Q: The target is the ribosomal-processing cysteine protease Prp from Bacillota.

Target sequence: MIRTVFWQDAKDPSRLVGFDVKGHADFGEAGHDLLCAAVSGIVTAALNTFQEATDFGDRVQIRCNEGDVSLRVEQSLETVQQTVCQTLLLGLQINMEQLEKKYPDHIGVEYRRSL

Starting binder: DVEDDKEQFYQIIEKLKEKAENSDDDDEEARRYKLLAKVATALLQMAEAWMAVMEEDGDDEDDAEYMLRQFLKHLLKIINN

Here is the predicted structure of the unmutated complex.
Amino acid sequence: MIRTVFWQDAKDPSRLVGFDVKGHADFGEAGHDLLCAAVSGIVTAALNTFQEATDFGDRVQIRCNEGDVSLRVEQSLETVQQTVCQTLLLGLQINMEQLEKKYPDHIGVEYRRSL
Amino acid sequence: DVEDDKEQFYQIIEKLKEKAENSDDDDEEARRYKLLAKVATALLQMAEAWMAVMEEDGDDEDDAEYMLRQFLKHLLKIINN
């Protein structure tokens, strides 16, 4: 089962400040799970954009380990950077929620308040 | 309908790239258009990755259109602000 957590701002839960994606062996046999490929493609598109938008620098922290991806956004972003972050995180949220609706036994989406 | 929504995304991406090119490189507005073009491209890539693995039936096409329309709504909201 892949589990995704979206972190919400402590003061404004409509504002996302990060995500975690865990799990990947529960999709079935290695190399046969199209759902794993979809999740990898969606997460990769988001991460590549955060990395290519070099203006974020140290204000966006990305950690990639075996079966574990996490991203955190510092609250000190400029207005343009904040807008980009929210749009990408909302895009990721919509994709993962749609996958959860289709594959509820394989995809879980949770929300937690930061702090 | 999915193809029409994807065409709207391509048109927005091209328009944002044009606005970025028509501005000075050091201009804050040009930087904004560059970032928004990258975001729009990423959203389209996410949608395409999702659609590549969906089983084809009537419900799947409606879900793809819903996702694309939500992305367009948020993107246009940001562009207009």

A: All structures and binding effects here are computed, not measured, and may be mistaken.

Q: Is p.Gln70Arg an improvement over the starting design?

A: Yes, a large predicted improvement, and it becomes the working design. In the binder's third helix, Gln70 only grazes target Ile94, whereas arginine rests against it, probably using its longer hydrocarbon stem. Binder Leu35 also gains target Val80, and binder Met67 gains target Gln98.

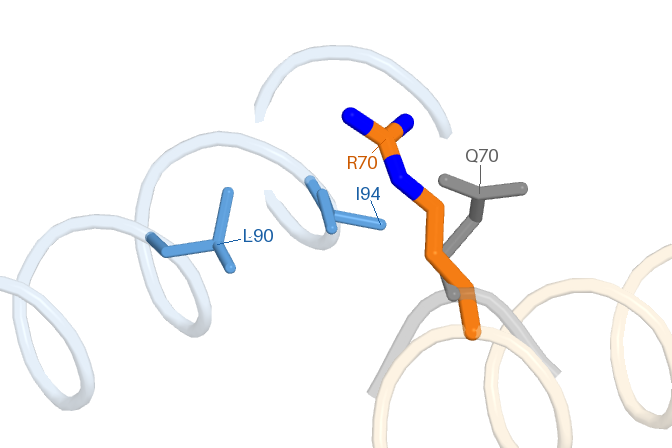
p.Gln70Arg beside target Leu90 and Ile94, with the old side chain gray, the new one orange and target residues blue. Here and below, any dashes link polar atoms that lie close in one sampled model; the text counts only contacts that most of the models share.

Q: Is my colleague right that p.Phe71Trp binds more poorly than the working design?

A: Yes, it is predicted to bind far more poorly. Tryptophan keeps the phenylalanine's contacts with target Gly91 and Ile94 and adds Asn95, but binder Met46 and Ala49 lose target Gly91 and Gly41, respectively. The larger ring may prop the helices apart.

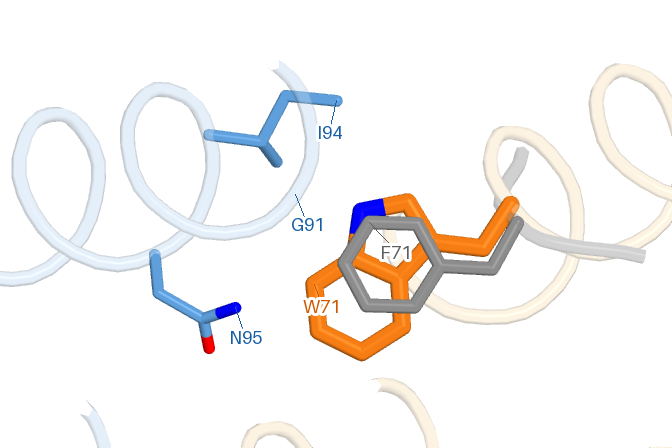
p.Phe71Trp with target Gly91, Ile94 and Asn95.

Q: Is p.His74Arg predicted to strengthen or weaken binding?

A: To weaken it greatly. Binder His74, in the third helix, hydrogen-bonds to target Thr87 and lies against both it and Leu90. Arginine merely brushes these and Gln86. The compact ring seems to supply a fit that a long, mobile side chain cannot.

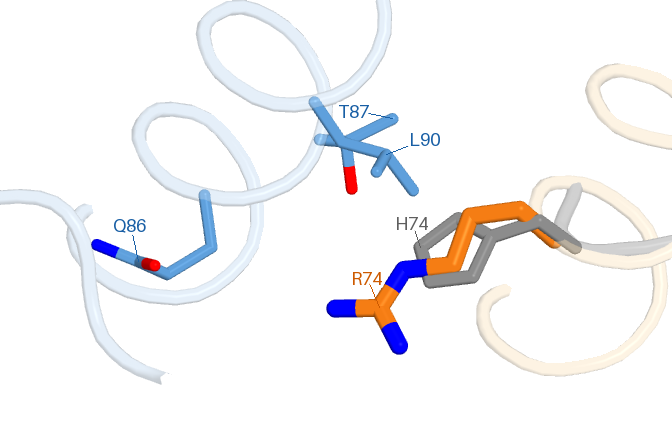
p.His74Arg with target Gln86, Thr87 and Leu90.

Q: Would p.Met46Leu be a stronger or weaker candidate?

A: Much weaker, the predictions suggest. Binder Met46, in the second helix, contacts target Ile42, Ala46 and Gly91. Leucine trades Ile42 for Ala45, and binder Arg31 loses its salt bridge to target Glu78. Both side chains are hydrophobic, so leucine's shorter, branched shape is the likely problem.

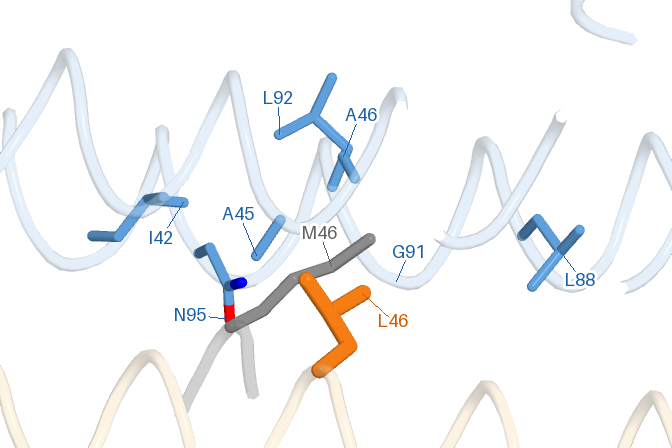
p.Met46Leu among target residues including Ile42, Ala45, Ala46 and Gly91.

Q: Does p.Val53Leu improve on the working design?

A: No, it is a large predicted step backward. Leucine keeps the valine's contacts with target Ala38 and Tyr103 and adds Leu34 and Leu35. Further along the second helix, though, binder Met46 and Ala49 lose their target glycine contacts, suggesting that the extra bulk lifts the helix.

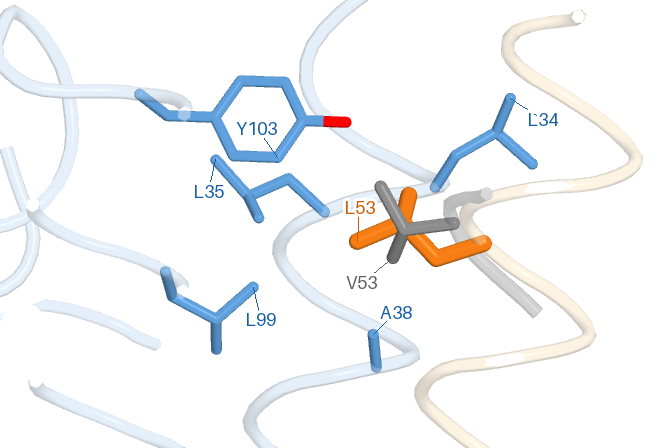
p.Val53Leu with target Leu34, Leu35, Ala38 and Tyr103.

Q: Is it true that p.Ala47Gln binds more poorly?

A: No, it is predicted to bind more strongly, so the working design now carries p.Gln70Arg/p.Ala47Gln. Alanine and glutamine both make only glancing contact with target Asn95, which leaves the gain unexplained locally. Neighboring binder Met46 picks up target Leu92 while binder Ile78 loses target Thr87, so the binder may settle a little differently.

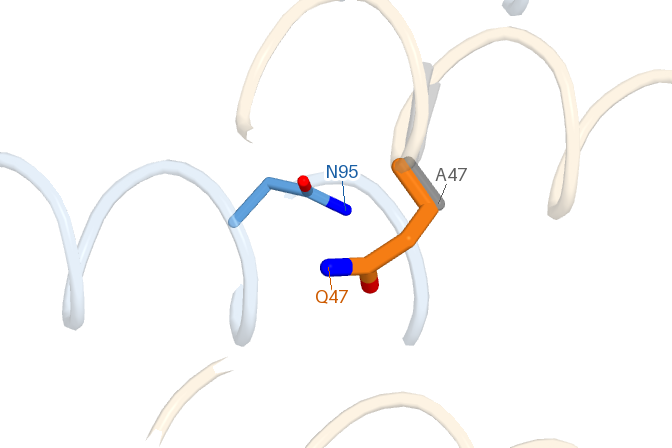
p.Ala47Gln near target Asn95.

Q: Should p.Leu35Arg strengthen or weaken binding?

A: It is expected to weaken it. Binder Leu35, in the second helix, sits against target Ala53 and Val80. Arginine gives these up for a salt bridge to target Asp55, while binder Arg31 loses its bridges to target Asp55 and Glu78. The new charge apparently displaces an existing partner at the cost of hydrophobic contact.

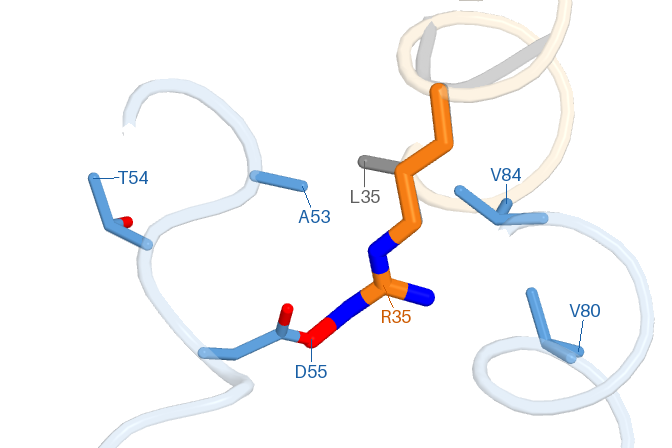
p.Leu35Arg with target Ala53, Asp55 and Val80.

Q: Is p.Met46Gln a stronger or weaker candidate?

A: Far weaker, by prediction. Glutamine keeps target Ile42 and hydrogen-bonds to Asn95, but loses Ala46, Gly91 and Leu92. One hydrogen bond probably cannot repay placing an amide in this nonpolar patch. Taken with the leucine variant, the site seems to need both methionine's shape and its hydrophobicity.

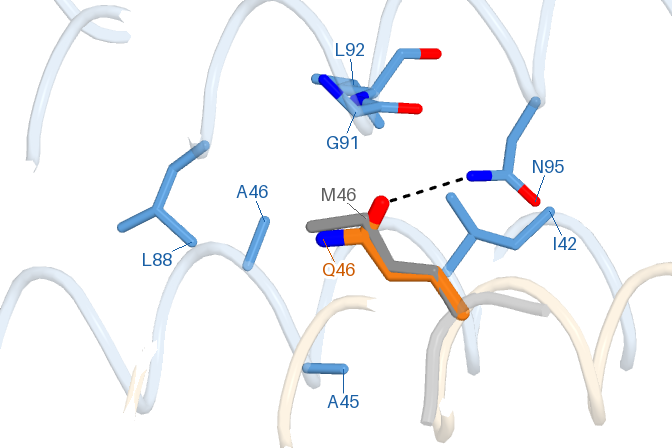
p.Met46Gln among target residues including Ile42, Ala46, Gly91, Leu92 and Asn95.

Q: Is p.Ala49Met an improvement?

A: No, the predictions make it a step backward. Binder Ala49 faces target Gly41, where the absence of a side chain lets helices approach closely. Methionine adds target Ala38, but binder Met46 loses target Leu92 and binder Arg31 loses target Glu78. A small residue probably preserves the spacing better.

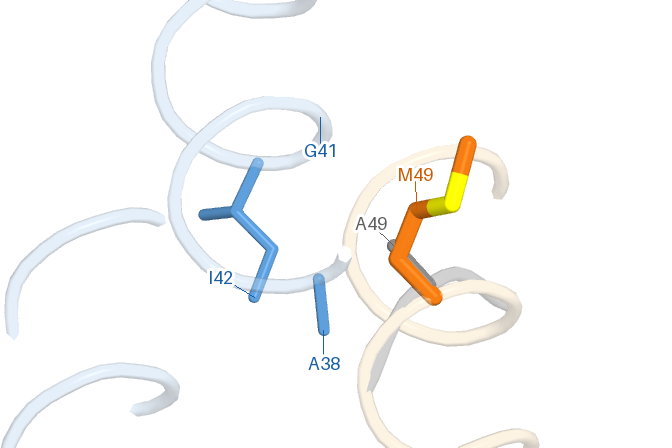
p.Ala49Met with target Ala38, Gly41 and Ile42.

Q: My colleague expects p.Asp60Ser to bind more poorly. Does it?

A: No, predicted binding is comparable, and the working design stays as it is. Binder Asp60, in the third helix, forms a salt bridge with target Lys102, while serine has no lasting contact. Such bridges often contribute little when water can solvate both charges.

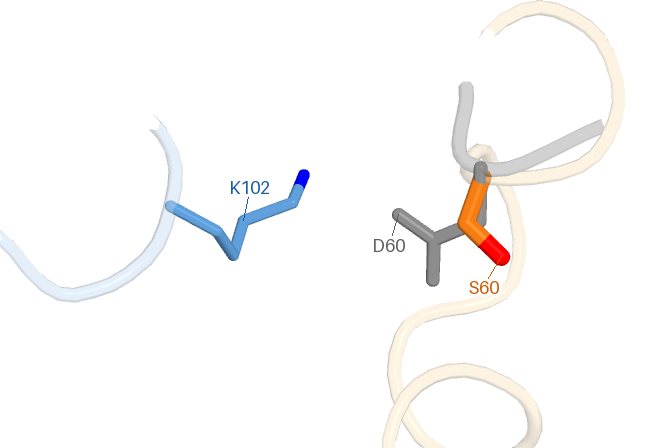
p.Asp60Ser near target Lys102.

Q: Does p.Arg70Trp strengthen or weaken predicted binding?

A: It weakens it sharply. Tryptophan retains target Ile94 and adds Leu90, yet binder Leu35, Met46 and Met54 lose target Val80, Leu92 and Tyr103, respectively. Losses spread along the second helix suggest that the rigid ring shifts the whole binder.

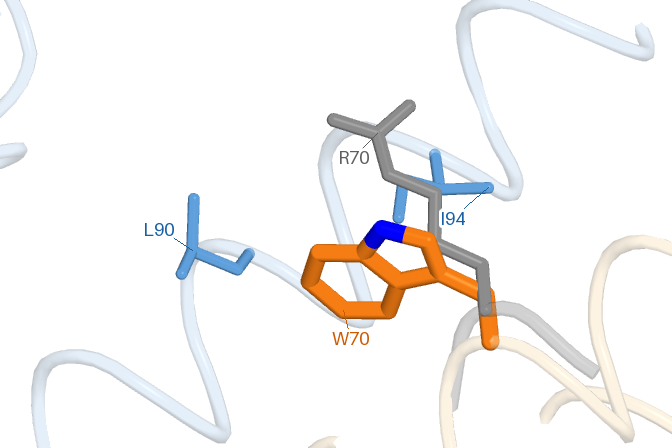
p.Arg70Trp with target Leu90 and Ile94.

Q: Would p.Ile78His make a stronger or weaker candidate?

A: A weaker one, as modelled. Near the end of the binder's third helix, both residues contact target Thr83, and binder Leu35 even gains target Val84. The contacts don't explain the decline, though histidine is more polar and may cover the threonine's methyl group less well.

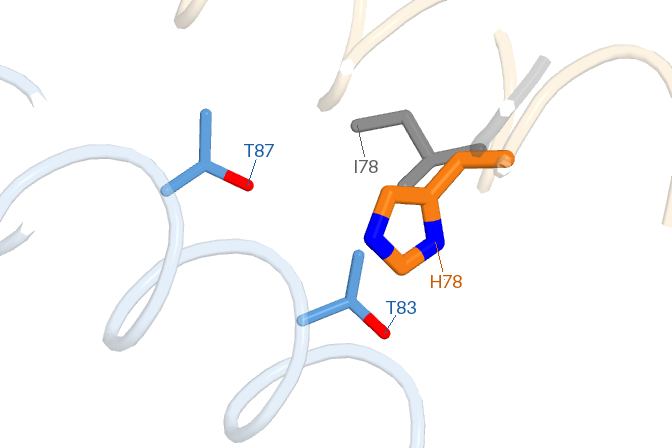
p.Ile78His with target Thr83 and Thr87.

Q: Does p.Leu36Phe improve on the working design?

A: No, it is predicted to be on par and is not kept. Binder Leu36 only skims target Thr83, while phenylalanine lies against target Val84, and the backbone of binder Val53 gains a hydrogen bond to target Tyr103. This second-helix position seems to have room for a ring without profiting from it.

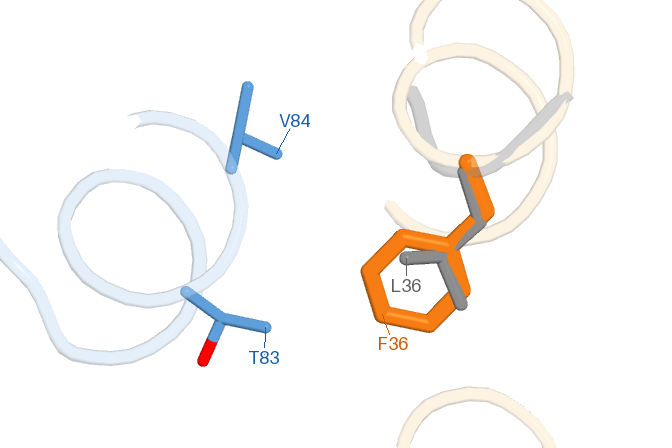
p.Leu36Phe with target Thr83 and Val84.

Q: Is it true that p.Asp60Thr binds more poorly?

A: No, computed binding is similar, and aspartate stays. Threonine replaces the salt bridge to target Lys102 with a faint contact, and binder Arg31 loses its bridge to target Asp55. As with serine, the charge at binder position 60 looks dispensable.

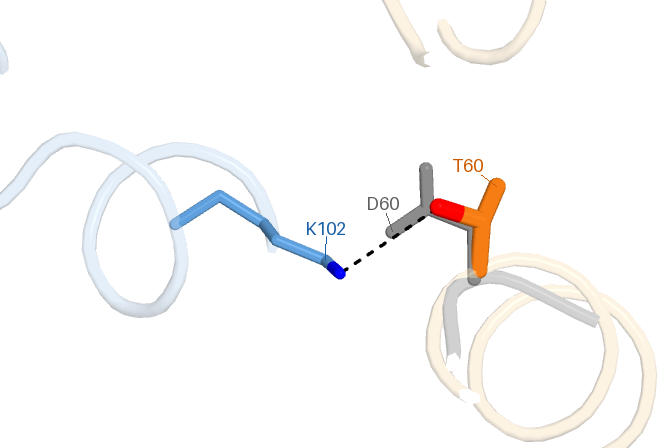
p.Asp60Thr near target Lys102.

Q: Is p.Val39Phe expected to strengthen or weaken binding?

A: To weaken it severely. Binder Val39, in the second helix, nestles against target Val84 and Thr87. With phenylalanine the complex cannot be modelled reliably, so its contacts are unknown. A plausible reading is that the ring is too big for the space valine fills.

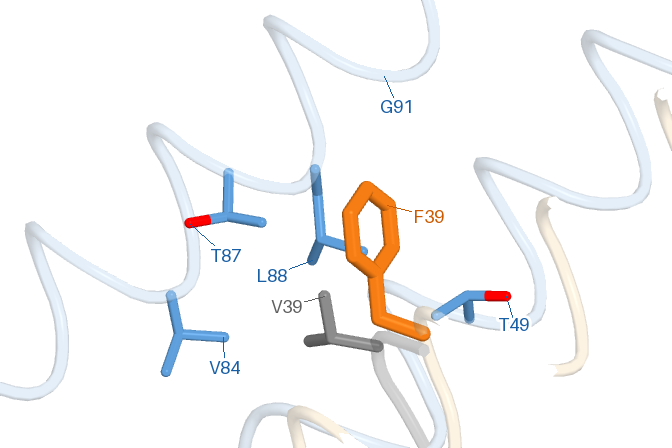
p.Val39Phe among target residues including Val84 and Thr87, in an uncertain arrangement.

Q: Would p.Arg31Pro be a stronger or weaker candidate?

A: Weaker, according to the predictions. Binder Arg31, early in the second helix, forms salt bridges with target Asp55 and Glu78. Proline holds on to nothing, and binder Leu35 and Met54 lose target Val80 and Tyr103. Proline can also distort a helix, so the missing charge may not be the only cause.

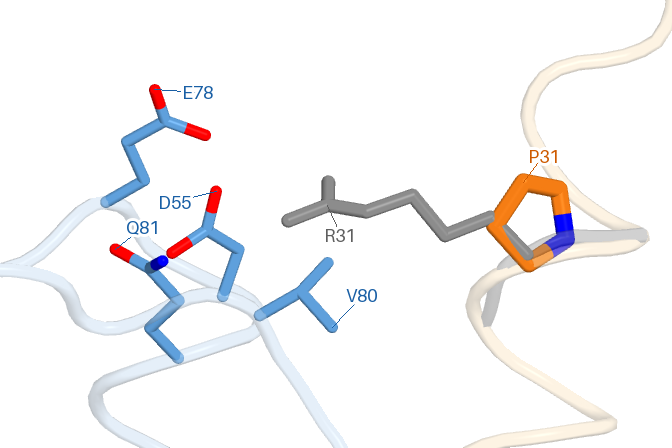
p.Arg31Pro with target Asp55, Glu78 and Val80.

Q: Is p.Arg70Met an improvement?

A: No, it is level in predicted binding, so arginine remains. Methionine contacts target Ile94 just as arginine does, which suggests the charge is unnecessary. Given how glutamine and tryptophan fare, what seems to count is a slim, flexible side chain with enough nonpolar length.

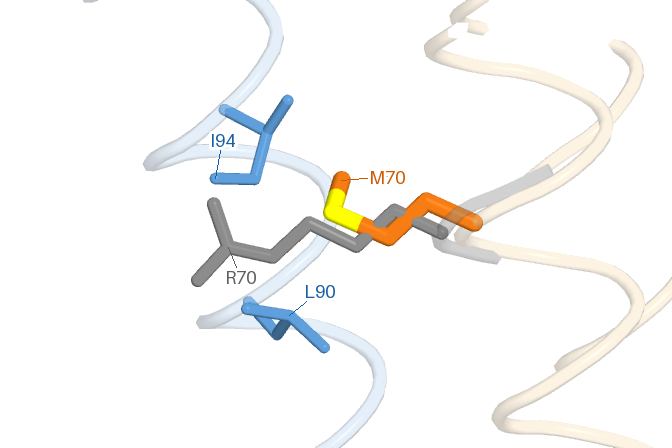
p.Arg70Met with target Leu90 and Ile94.

Q: Does p.Met54Ala bind more poorly, as my colleague thinks?

A: No, predicted binding is comparable, and the change is not adopted. Late in the second helix, binder Met54 touches target Lys102 and Tyr103, while alanine keeps only Lys102. Binder Asp57 gains a hydrogen bond to target Tyr103 and binder Glu56 meets target Leu34, perhaps offsetting the loss.

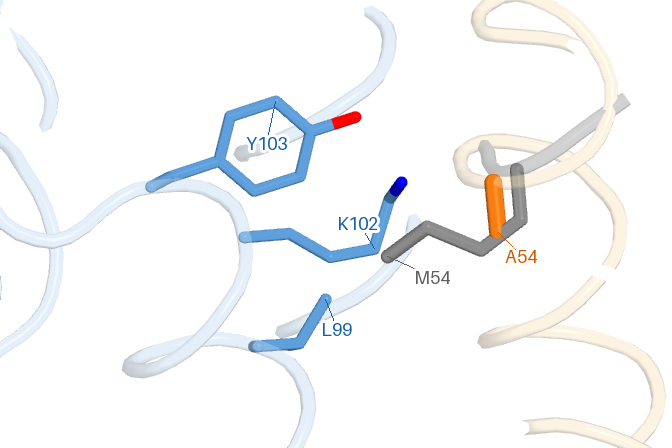
p.Met54Ala with target Leu99, Lys102 and Tyr103.

Q: Which design comes out best overall?

A: The one carrying p.Gln70Arg/p.Ala47Gln. It is predicted to bind far better than the starting design, and its interface is modelled with confidence.

Final sequence: DVEDDKEQFYQIIEKLKEKAENSDDDDEEARRYKLLAKVATALLQMQEAWMAVMEEDGDDEDDAEYMLRRFLKHLLKIINN

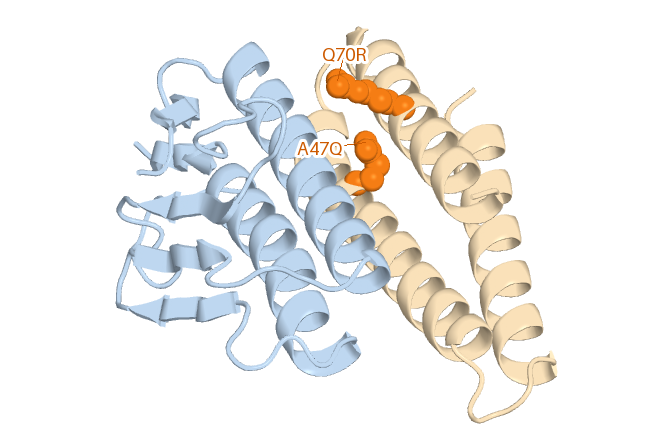
The final complex, with the target pale blue, the binder pale orange and the side chains that differ from the start as orange spheres.

Q: What does this target want from a binder?

A: The predictions favor two helices lying closely against a largely nonpolar surface. On the binder's second helix, that means methionine at 46, reaching target Ile42, Ala46, Gly91 and Leu92, and compact residues around it: Val39 against target Val84 and Thr87, Ala49 against target Gly41, and Val53 against target Ala38. Binder Leu35 is best left hydrophobic, with binder Arg31 pairing with target Asp55 and Glu78. Glutamine is preferred to alanine at 47, for unclear reasons. Binder Trp50 also contacts target Ile42, Asn95, Gln98 and Leu99, though no variant tests it.

On the third helix, they favor arginine or methionine at 70 against target Ile94, phenylalanine at 71 over target Gly91, histidine at 74 bonding to target Thr87, and isoleucine at 78 beside target Thr83. Binder positions 36, 54 and 60 tolerate the changes tried.

They disfavor added bulk at binder positions 39, 49, 53 and 71, a large ring at 70, polar replacements at 35, 46 and 78, branching at 46, arginine at 74 and proline at 31. An extra local contact often comes with losses elsewhere, so the fit of the whole helix appears to matter more.